Editing an antibody Fv against a bacterial YCII-related domain-containing protein

Target, the YCII-related domain-containing protein: MSRYRLVVLSEPTAGKEDEYNEWYDQQHLGDLVAVDGIESAQRFRRVDGLPSEAAQVAPQRYLALYEIETDNIEDVLGDLMKRAGTTAMPISEALDLANATPWVFEEIGEPRKSEPPVS

Starting Fv, with heavy (H:) and light (L:) chains each numbered sequentially: VH: EVQLQQSGPELVKPGASVKISCKASGYTFTNTAINWVKQSHGKNLEWIGLIFPYDGKTRYNQKFKGKATLTVDKSSRTAYMELLSLTSEDSAVYYCARSIFFIGLFDVWGAGTTVTVSS VL: DIQMTQTTSSLSASLGDRVTISCRASQDEDLPVHWYQQKPDGTVNLLIFYASLKHSGVPSRFSGSGSGTDYSLTISNLEQEDIATYFCQQADFDGVTFGGGTKLEIK

In silico complex, binder last:
Amino acid sequence: MSRYRLVVLSEPTAGKEDEYNEWYDQQHLGDLVAVDGIESAQRFRRVDGLPSEAAQVAPQRYLALYEIETDNIEDVLGDLMKRAGTTAMPISEALDLANATPWVFEEIGEPRKSEPPVS
Amino acid sequence: EVQLQQSGPELVKPGASVKISCKASGYTFTNTAINWVKQSHGKNLEWIGLIFPYDGKTRYNQKFKGKATLTVDKSSRTAYMELLSLTSEDSAVYYCARSIFFIGLFDVWGAGTTVTVSS
Amino acid sequence: DIQMTQTTSSLSASLGDRVTISCRASQDEDLPVHWYQQKPDGTVNLLIFYASLKHSGVPSRFSGSGSGTDYSLTISNLEQEDIATYFCQQADFDGVTFGGGTKLEIK
């Protein structure tokens, strides 16, 4: 099996941020992890106010990261595409669809972790 | 503003080929697929295929394999469709359209390119 | 293969009317359905996606509904600018299919 990350930057529709976050947290993440091969889902909010020389500012305020483990990434993406917009995976009007950008990355090495202190 | 600018009308002879273009602006060109759609006599819409600008991978409607060839030039942010061995049945308006997350949801369309094949 | 049928190819109505355009999908599972508006000048816009969601900037008089094999687009207060051809569309991983279109005219 291979491991992947589905990386989705997205933005709420203007004036619908509360509805967007509620739908994402209460419905959408659960629907995503129900897809066979999607192992986990986690959301993040953009950190604002950083010096521009330190980090480029993403145009979207929100990130969702999905861990995928599969023998065939196209099967997982195909299943996701088939579900989206159906009763299995409702999509909200509070998602600014035109401003959503998904990417898929394949893992190319083992995670490197900081060493724990000497115990 | 997201825009797709298509090349102008083409008048061509049977047996020739034609290459039409679709230039993208206002978004990250490599993030989404460019689709091509044929409209015959102002009525039927037929999906021709798509190309993913990031890696140039294509997917074709079986009906158009051997008729259409899709390519991209990332540096000019332009997608191309070449139509081969033209006949009067190829006279149509051809649209490019970008798809967001999923194949088959077209949120931005070009204005269309009229191809007229006359003997 | 997916097939989409719009049995009404042309429809005439008066300003202010409520108009319903129908679309039937083949005997597949519940797949996403989208609606496009093609103006007389050829301009095509996404109108409704995932059966019932309005695209940004679409007037409130437009609505979509349906599931399974039966879908509809409703215009609740027809205006002159709504003269257009309306296409339903469905897709899966293998490809994209459009309905035959319904041309809406004002009488």

All structures and binding effects here are computer predictions, not measurements.

1. What happens with serine in place of H:Arg98, which grazes the target's Ala98, and leucine in place of H:Ile100, which rests on the target's Leu97 and Ala98? The pair is predicted to be neutral, so the starting design remains the template, the best design so far. The serine makes no lasting contact, while the leucine lies against the target's Ala100 and Pro102, apparently trading one nonpolar contact for another.

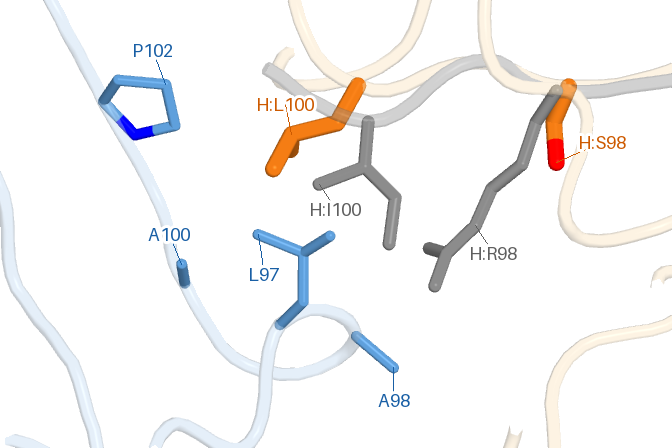
Leucine in place of H:Ile100 and serine in place of H:Arg98, with old side chains gray, new ones orange and target residues Leu97, Ala98, Ala100 and Pro102 blue. Throughout, dashed lines are the polar contacts of just the one model drawn; some don't hold up in repeat predictions, and the text doesn't count them.

2. H:Phe102 sits against the target's Leu80, Met81 and Ala84, L:Tyr50 covers its Ala84, Gly85 and Ile91, and L:Pro32 skims its Met81, Lys82 and Ala84. How does the template respond to tryptophan in place of both aromatic residues and tyrosine in place of the proline? The edits are predicted to be deleterious. No reliable binding arrangement emerges, perhaps because three larger side chains crowd one stretch of the target.

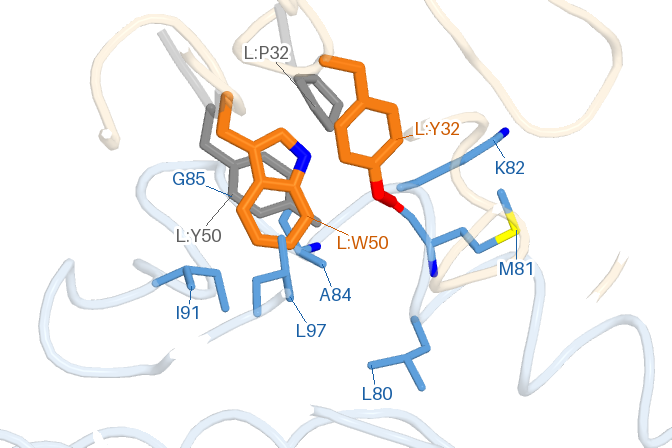
Tryptophan in place of L:Tyr50 and tyrosine in place of L:Pro32, with target residues including Met81, Ala84 and Ile91.

3. What about tyrosine in place of H:Phe102, glutamate in place of H:Asp107, which brushes the target's Ala98, and aspartate in place of L:Phe49, a framework residue resting on the target's Leu97? This set is predicted to be deleterious, and its placement is uncertain. A hydroxyl and a carboxylate may be costly to bury against nonpolar surface.

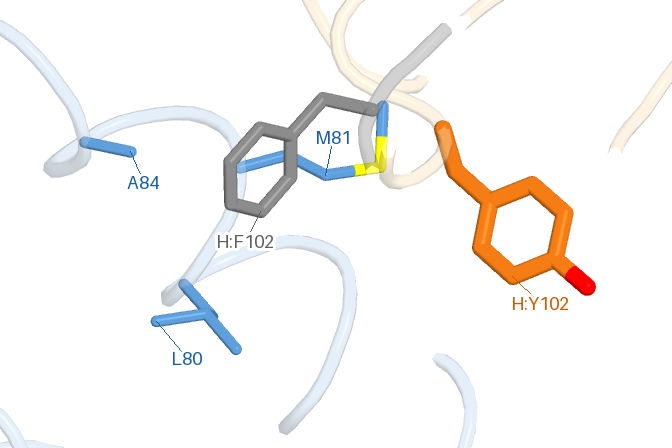
Tyrosine in place of H:Phe102, with target residues Leu80, Met81 and Ala84.

4. L:Lys54 forms a backbone hydrogen bond with the target's Glu93. What follows from proline in place of it, together with glutamate in place of H:Asp107? The predicted effect is neutral, and the template stays. The proline leans on Glu93 without the bond, and the longer glutamate settles against the target's Ala98. That hydrogen bond seems dispensable here.

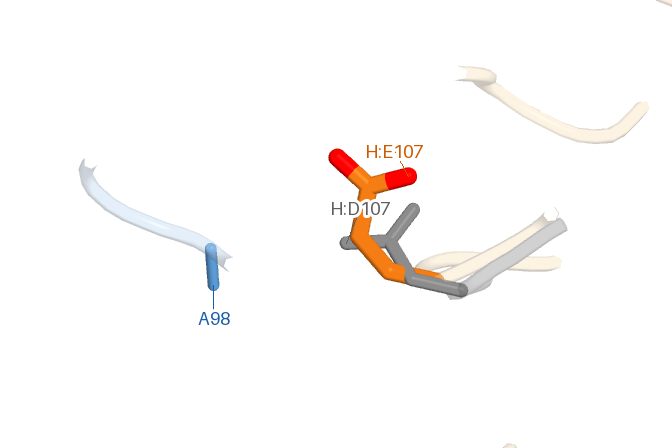
Glutamate in place of H:Asp107, with the target's Ala98.

5. L:Phe93 lies along a target helix, touching Glu74, Gly78 and Met81. How does tyrosine in place of it fare, alongside valine in place of H:Ile100? Together they are predicted to be neutral. The tyrosine keeps the target's Glu74 and Gly78, and the valine keeps its Leu97. Each gives up some contact, but small gains elsewhere may compensate.

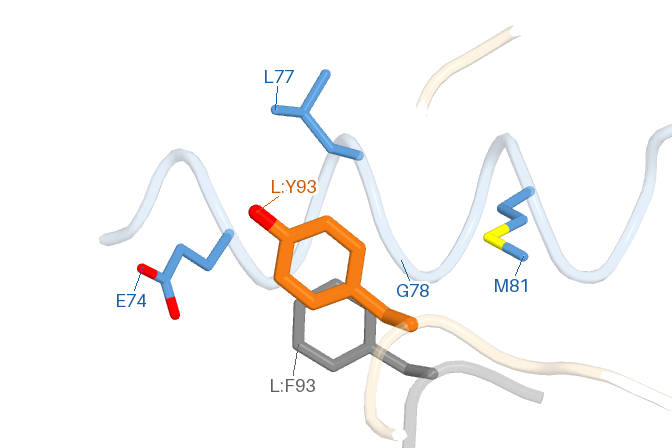
Tyrosine in place of L:Phe93, with target residues Glu74, Leu77, Gly78 and Met81.

6. At three positions already visited, what comes of tryptophan in place of L:Phe93, histidine in place of L:Lys54 and asparagine in place of H:Asp107? The combination is predicted to be neutral. The histidine adds a hydrogen bond to the target's Glu93, the asparagine remains peripheral, and the tryptophan retains only Met81 on the target helix. Gain and loss may cancel.

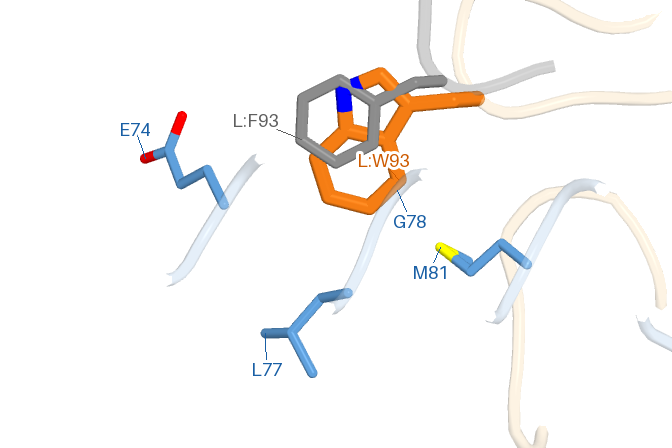
Tryptophan in place of L:Phe93, with target residues Glu74, Leu77, Gly78 and Met81.

7. H:Leu105 contacts the target's Leu97, while H:Arg98 and L:Ser52 just reach its Ala98 and Glu93, respectively. What results from arginine in place of H:Leu105, lysine in place of H:Arg98 and glutamate in place of L:Ser52? The prediction is deleterious, with no dependable model of the complex. Charge against Leu97 or repulsion from Glu93 could each be responsible.

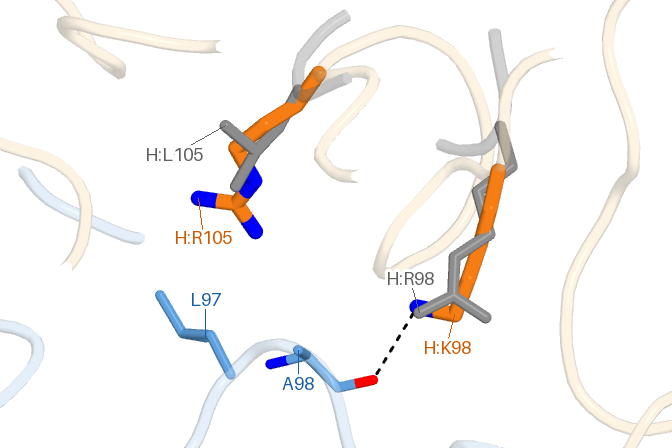
Arginine in place of H:Leu105 and lysine in place of H:Arg98, with target residues Leu97 and Ala98.

8. H:Phe101 nestles among the target's Val8, Leu97, Ala100 and Pro102, L:Asp30 meets its Thr86, and L:Leu53 meets its Ile91 and Glu93. What if there is glycine in place of H:Phe101, glutamine in place of L:Asp30 and asparagine in place of L:Leu53? These edits are predicted to be deleterious, leaving the Fv's position unresolved. Glycine is the likeliest cause, since it removes a well-surrounded ring and loosens the loop.

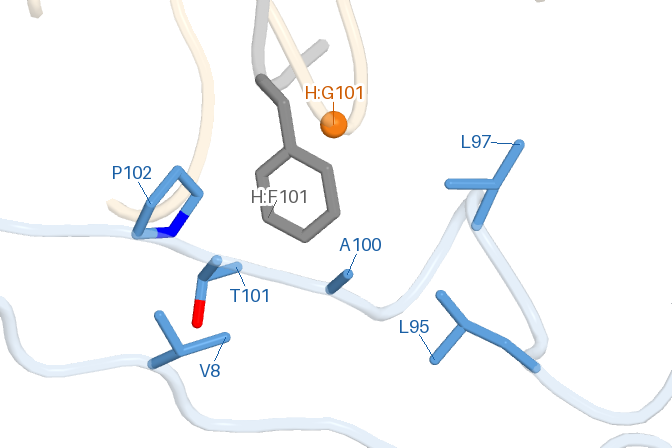
Glycine in place of H:Phe101, with target residues including Val8, Leu97, Ala100 and Pro102.

9. H:Asn31 lies against the target's Trp103 and hydrogen-bonds to it. How does tryptophan in place of this asparagine do, with arginine in place of L:Tyr50 and leucine in place of L:Phe93? The trio is predicted to be deleterious and yields no trustworthy pose. Losing two rings that cover nonpolar target surface is one plausible explanation.

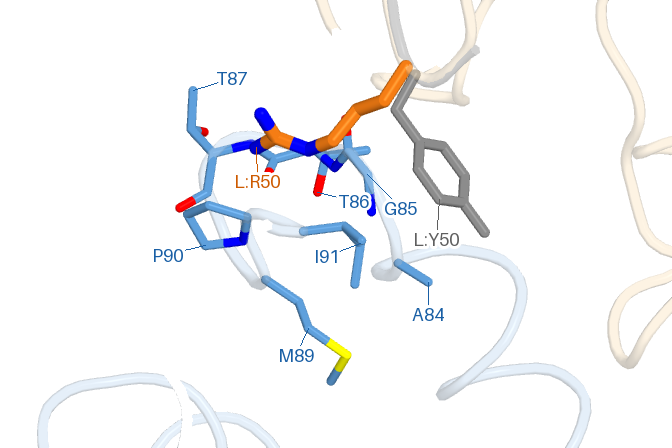
Arginine in place of L:Tyr50, overlaid on the template, with target residues including Ala84, Gly85 and Ile91.

10. What is the effect of lysine in place of H:Asn31, phenylalanine in place of L:Pro32 and asparagine in place of L:Tyr50? It is predicted to be deleterious, and the binding geometry is unclear. As in trial 2, L:Pro32 becomes bulky while L:Tyr50 is replaced, so crowding and lost tyrosine contacts cannot be told apart.

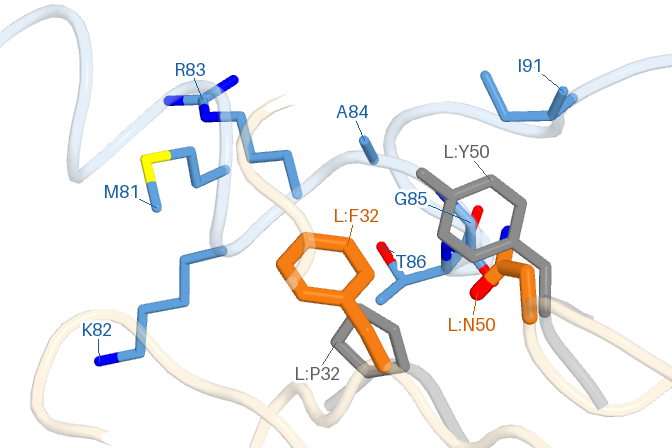
Asparagine in place of L:Tyr50 and phenylalanine in place of L:Pro32, overlaid on the template, with target residues including Met81, Lys82 and Ala84.

11. What about glutamine in place of H:Asn31, paired with threonine in place of L:Asp92, which has no consistent target contact? The pair is predicted to be beneficial, and both edits enter the template. The glutamine gives up the bond to the target's Trp103 and only grazes its Thr101, while the threonine stays off the target. L:Asp30 gains a hydrogen bond to the target's Thr87, so the benefit may be indirect; the edited residues' own contacts do not explain it.

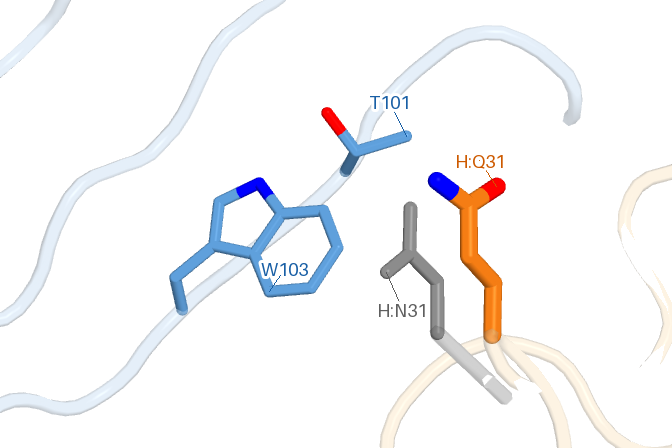
Glutamine in place of H:Asn31, with target residues Thr101 and Trp103.

12. H:Ile103 touches the target's Met81, L:Leu31 its Lys82, and L:Leu53 now its Ile91, Ser92 and Glu93. What does arginine in place of all three do? It is predicted to be strongly deleterious, and no convincing complex forms. Three nonpolar side chains become charged, one beside an already positive lysine, which probably disrupts packing.

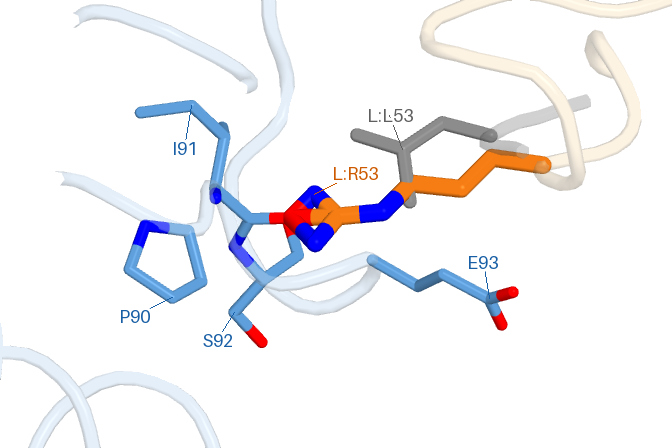
Arginine in place of L:Leu53, with target residues Pro90, Ile91, Ser92 and Glu93.

13. How does arginine in place of L:Leu53 behave when its only companion is asparagine in place of H:Thr28, a residue clear of the target? The result is predicted to be deleterious. The asparagine also stays clear. The arginine hydrogen-bonds to the backbone of the target's Ile91 but loses leucine's packing, and L:Asp30 lets go of the target's Thr87. The new bond seems poor compensation.

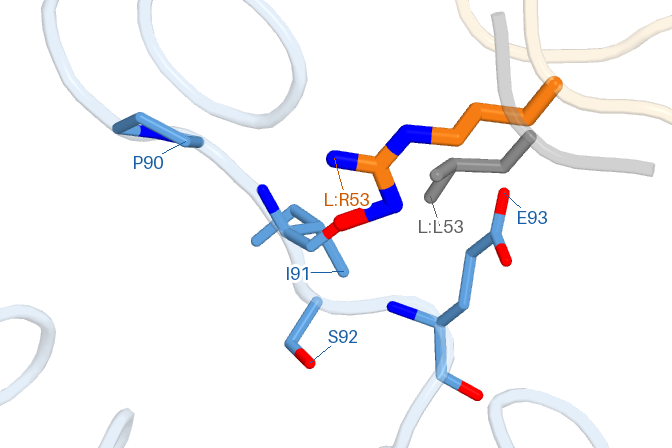
Arginine in place of L:Leu53, with the target's loop from Pro90 to Glu93.

14. And what of arginine in place of both L:Leu53 and H:Ile103, with tryptophan in place of L:Phe93? This variant is predicted to be strongly deleterious and cannot be placed reliably. Because the tryptophan was tolerated in trial 6, suspicion falls on the two arginines, which trial 12 also contained.

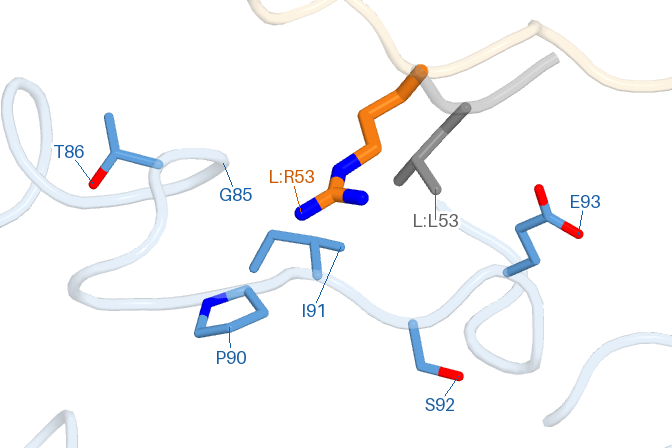
Arginine in place of L:Leu53, with target residues including Gly85, Ile91 and Glu93.

15. In the current template, H:Phe102 rests on the target's Met81, L:Pro32 on its Lys82, and L:Phe93 on its Glu74, Gly78 and Met81. What happens with leucine in place of H:Phe102, alanine in place of L:Pro32 and tryptophan in place of L:Phe93? The set is predicted to be strongly beneficial, and all three are carried forward. The tryptophan hydrogen-bonds to the target's Glu74 and lies over its Leu77 and Gly78. The leucine also meets Leu77, the alanine skims the target's Ala84 and Thr86, and H:Phe101 reaches the target's Val104. The two smaller residues may let the indole seat differently than in trial 6, but no edit can be credited alone.

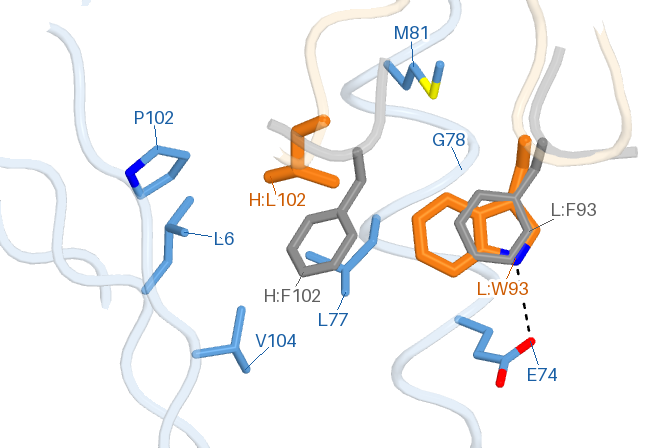
Tryptophan in place of L:Phe93 and leucine in place of H:Phe102, with target residues including Glu74, Leu77, Gly78 and Met81.

16. L:Asp30 now engages the target's Thr86 and Thr87, L:Tyr50 spans its Ala84, Gly85, Ile91 and Leu97, and H:Asp107 still brushes its Ala98. What comes of serine in place of L:Asp30, leucine in place of L:Tyr50 and glutamate in place of H:Asp107? They are predicted to be strongly deleterious. The Fv shifts, all three new residues make only glancing contacts, and H:Leu102 leaves the target's Leu77. Since the glutamate was tolerated in trial 4, the light-chain losses probably matter most.

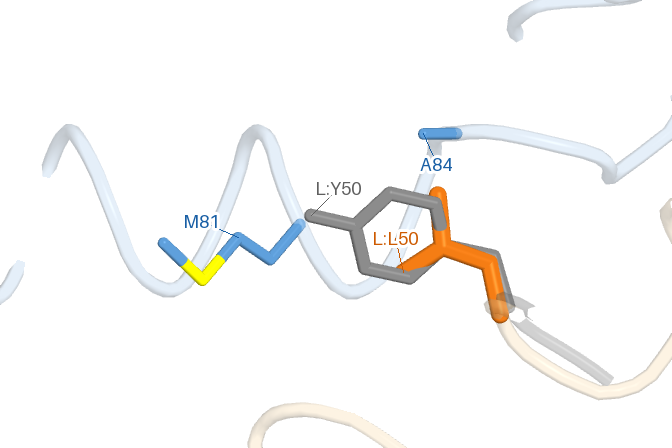
Leucine in place of L:Tyr50, with the template overlaid and target residues Met81 and Ala84.

17. H:Ile103 now lies against the target's Leu97. What does arginine in place of it bring, with asparagine in place of the noncontacting H:Thr28? The pair is predicted to be strongly deleterious. The asparagine remains out of contact, while the arginine lies on the target's Met81. Neighboring H:Ile100, H:Phe101 and H:Leu102 lose the target's Pro102, Val104 and Leu77, respectively. A long, charged side chain seems to unsettle this nonpolar loop, consistent with trials 12 and 14.

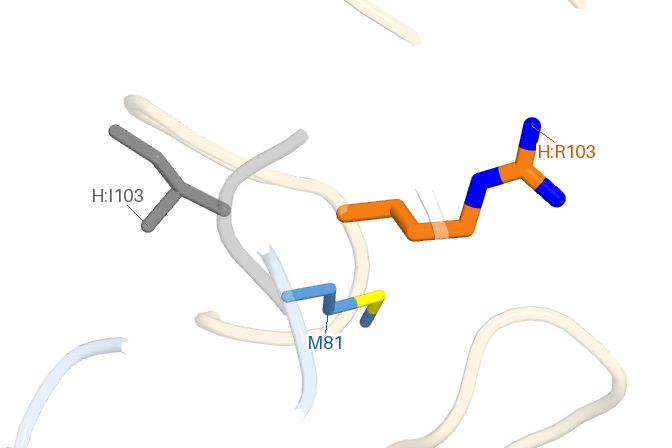
Arginine in place of H:Ile103, with the template overlaid and the target's Met81.

The best design overall comes from trial 15 and carries H:Gln31, H:Leu102, L:Ala32, L:Thr92 and L:Trp93. It is predicted to bind far better than the start, with moderate confidence in the modelled interface.

Its sequence: VH: EVQLQQSGPELVKPGASVKISCKASGYTFTQTAINWVKQSHGKNLEWIGLIFPYDGKTRYNQKFKGKATLTVDKSSRTAYMELLSLTSEDSAVYYCARSIFLIGLFDVWGAGTTVTVSS VL: DIQMTQTTSSLSASLGDRVTISCRASQDEDLAVHWYQQKPDGTVNLLIFYASLKHSGVPSRFSGSGSGTDYSLTISNLEQEDIATYFCQQATWDGVTFGGGTKLEIK

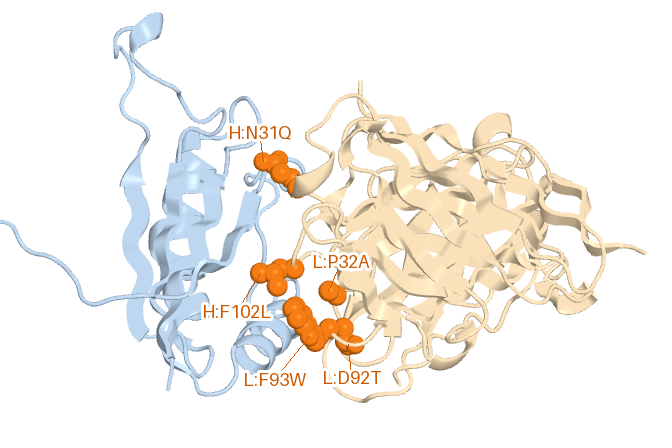
The whole final complex, with the target pale blue, the binder pale orange and side chains that differ from the start as orange spheres.

For this target, the predictions favor a nonpolar heavy-chain CDR3: an aliphatic residue at H:100 on the target's Ala98 and Pro102, phenylalanine at H:101 on its Pro102 and Val104, leucine at H:102 on its Leu77, and isoleucine at H:103 on its Leu97. On the light chain, they favor tryptophan at L:93 by the target's Glu74, together with that leucine and a small residue at L:32. L:Phe49, L:Tyr50 and L:Leu53 supply rings and a branched side chain to cover the target's loop residues Ala84, Gly85, Ile91 and Leu97. Polar residues complete the modelled interface: L:Asp30 hydrogen-bonds to the target's Thr87, L:Glu29 forms a salt bridge with its Lys82, and H:Gln31 rests on its Trp103.

The predictions tolerate some variation at H:100, H:107 and L:54. They disfavor arginine at H:103 or L:53 and, though only tested in combination, bulky rings at L:32, removal of the H:Phe101 ring, replacement of L:Tyr50 and charge against the target's Leu97.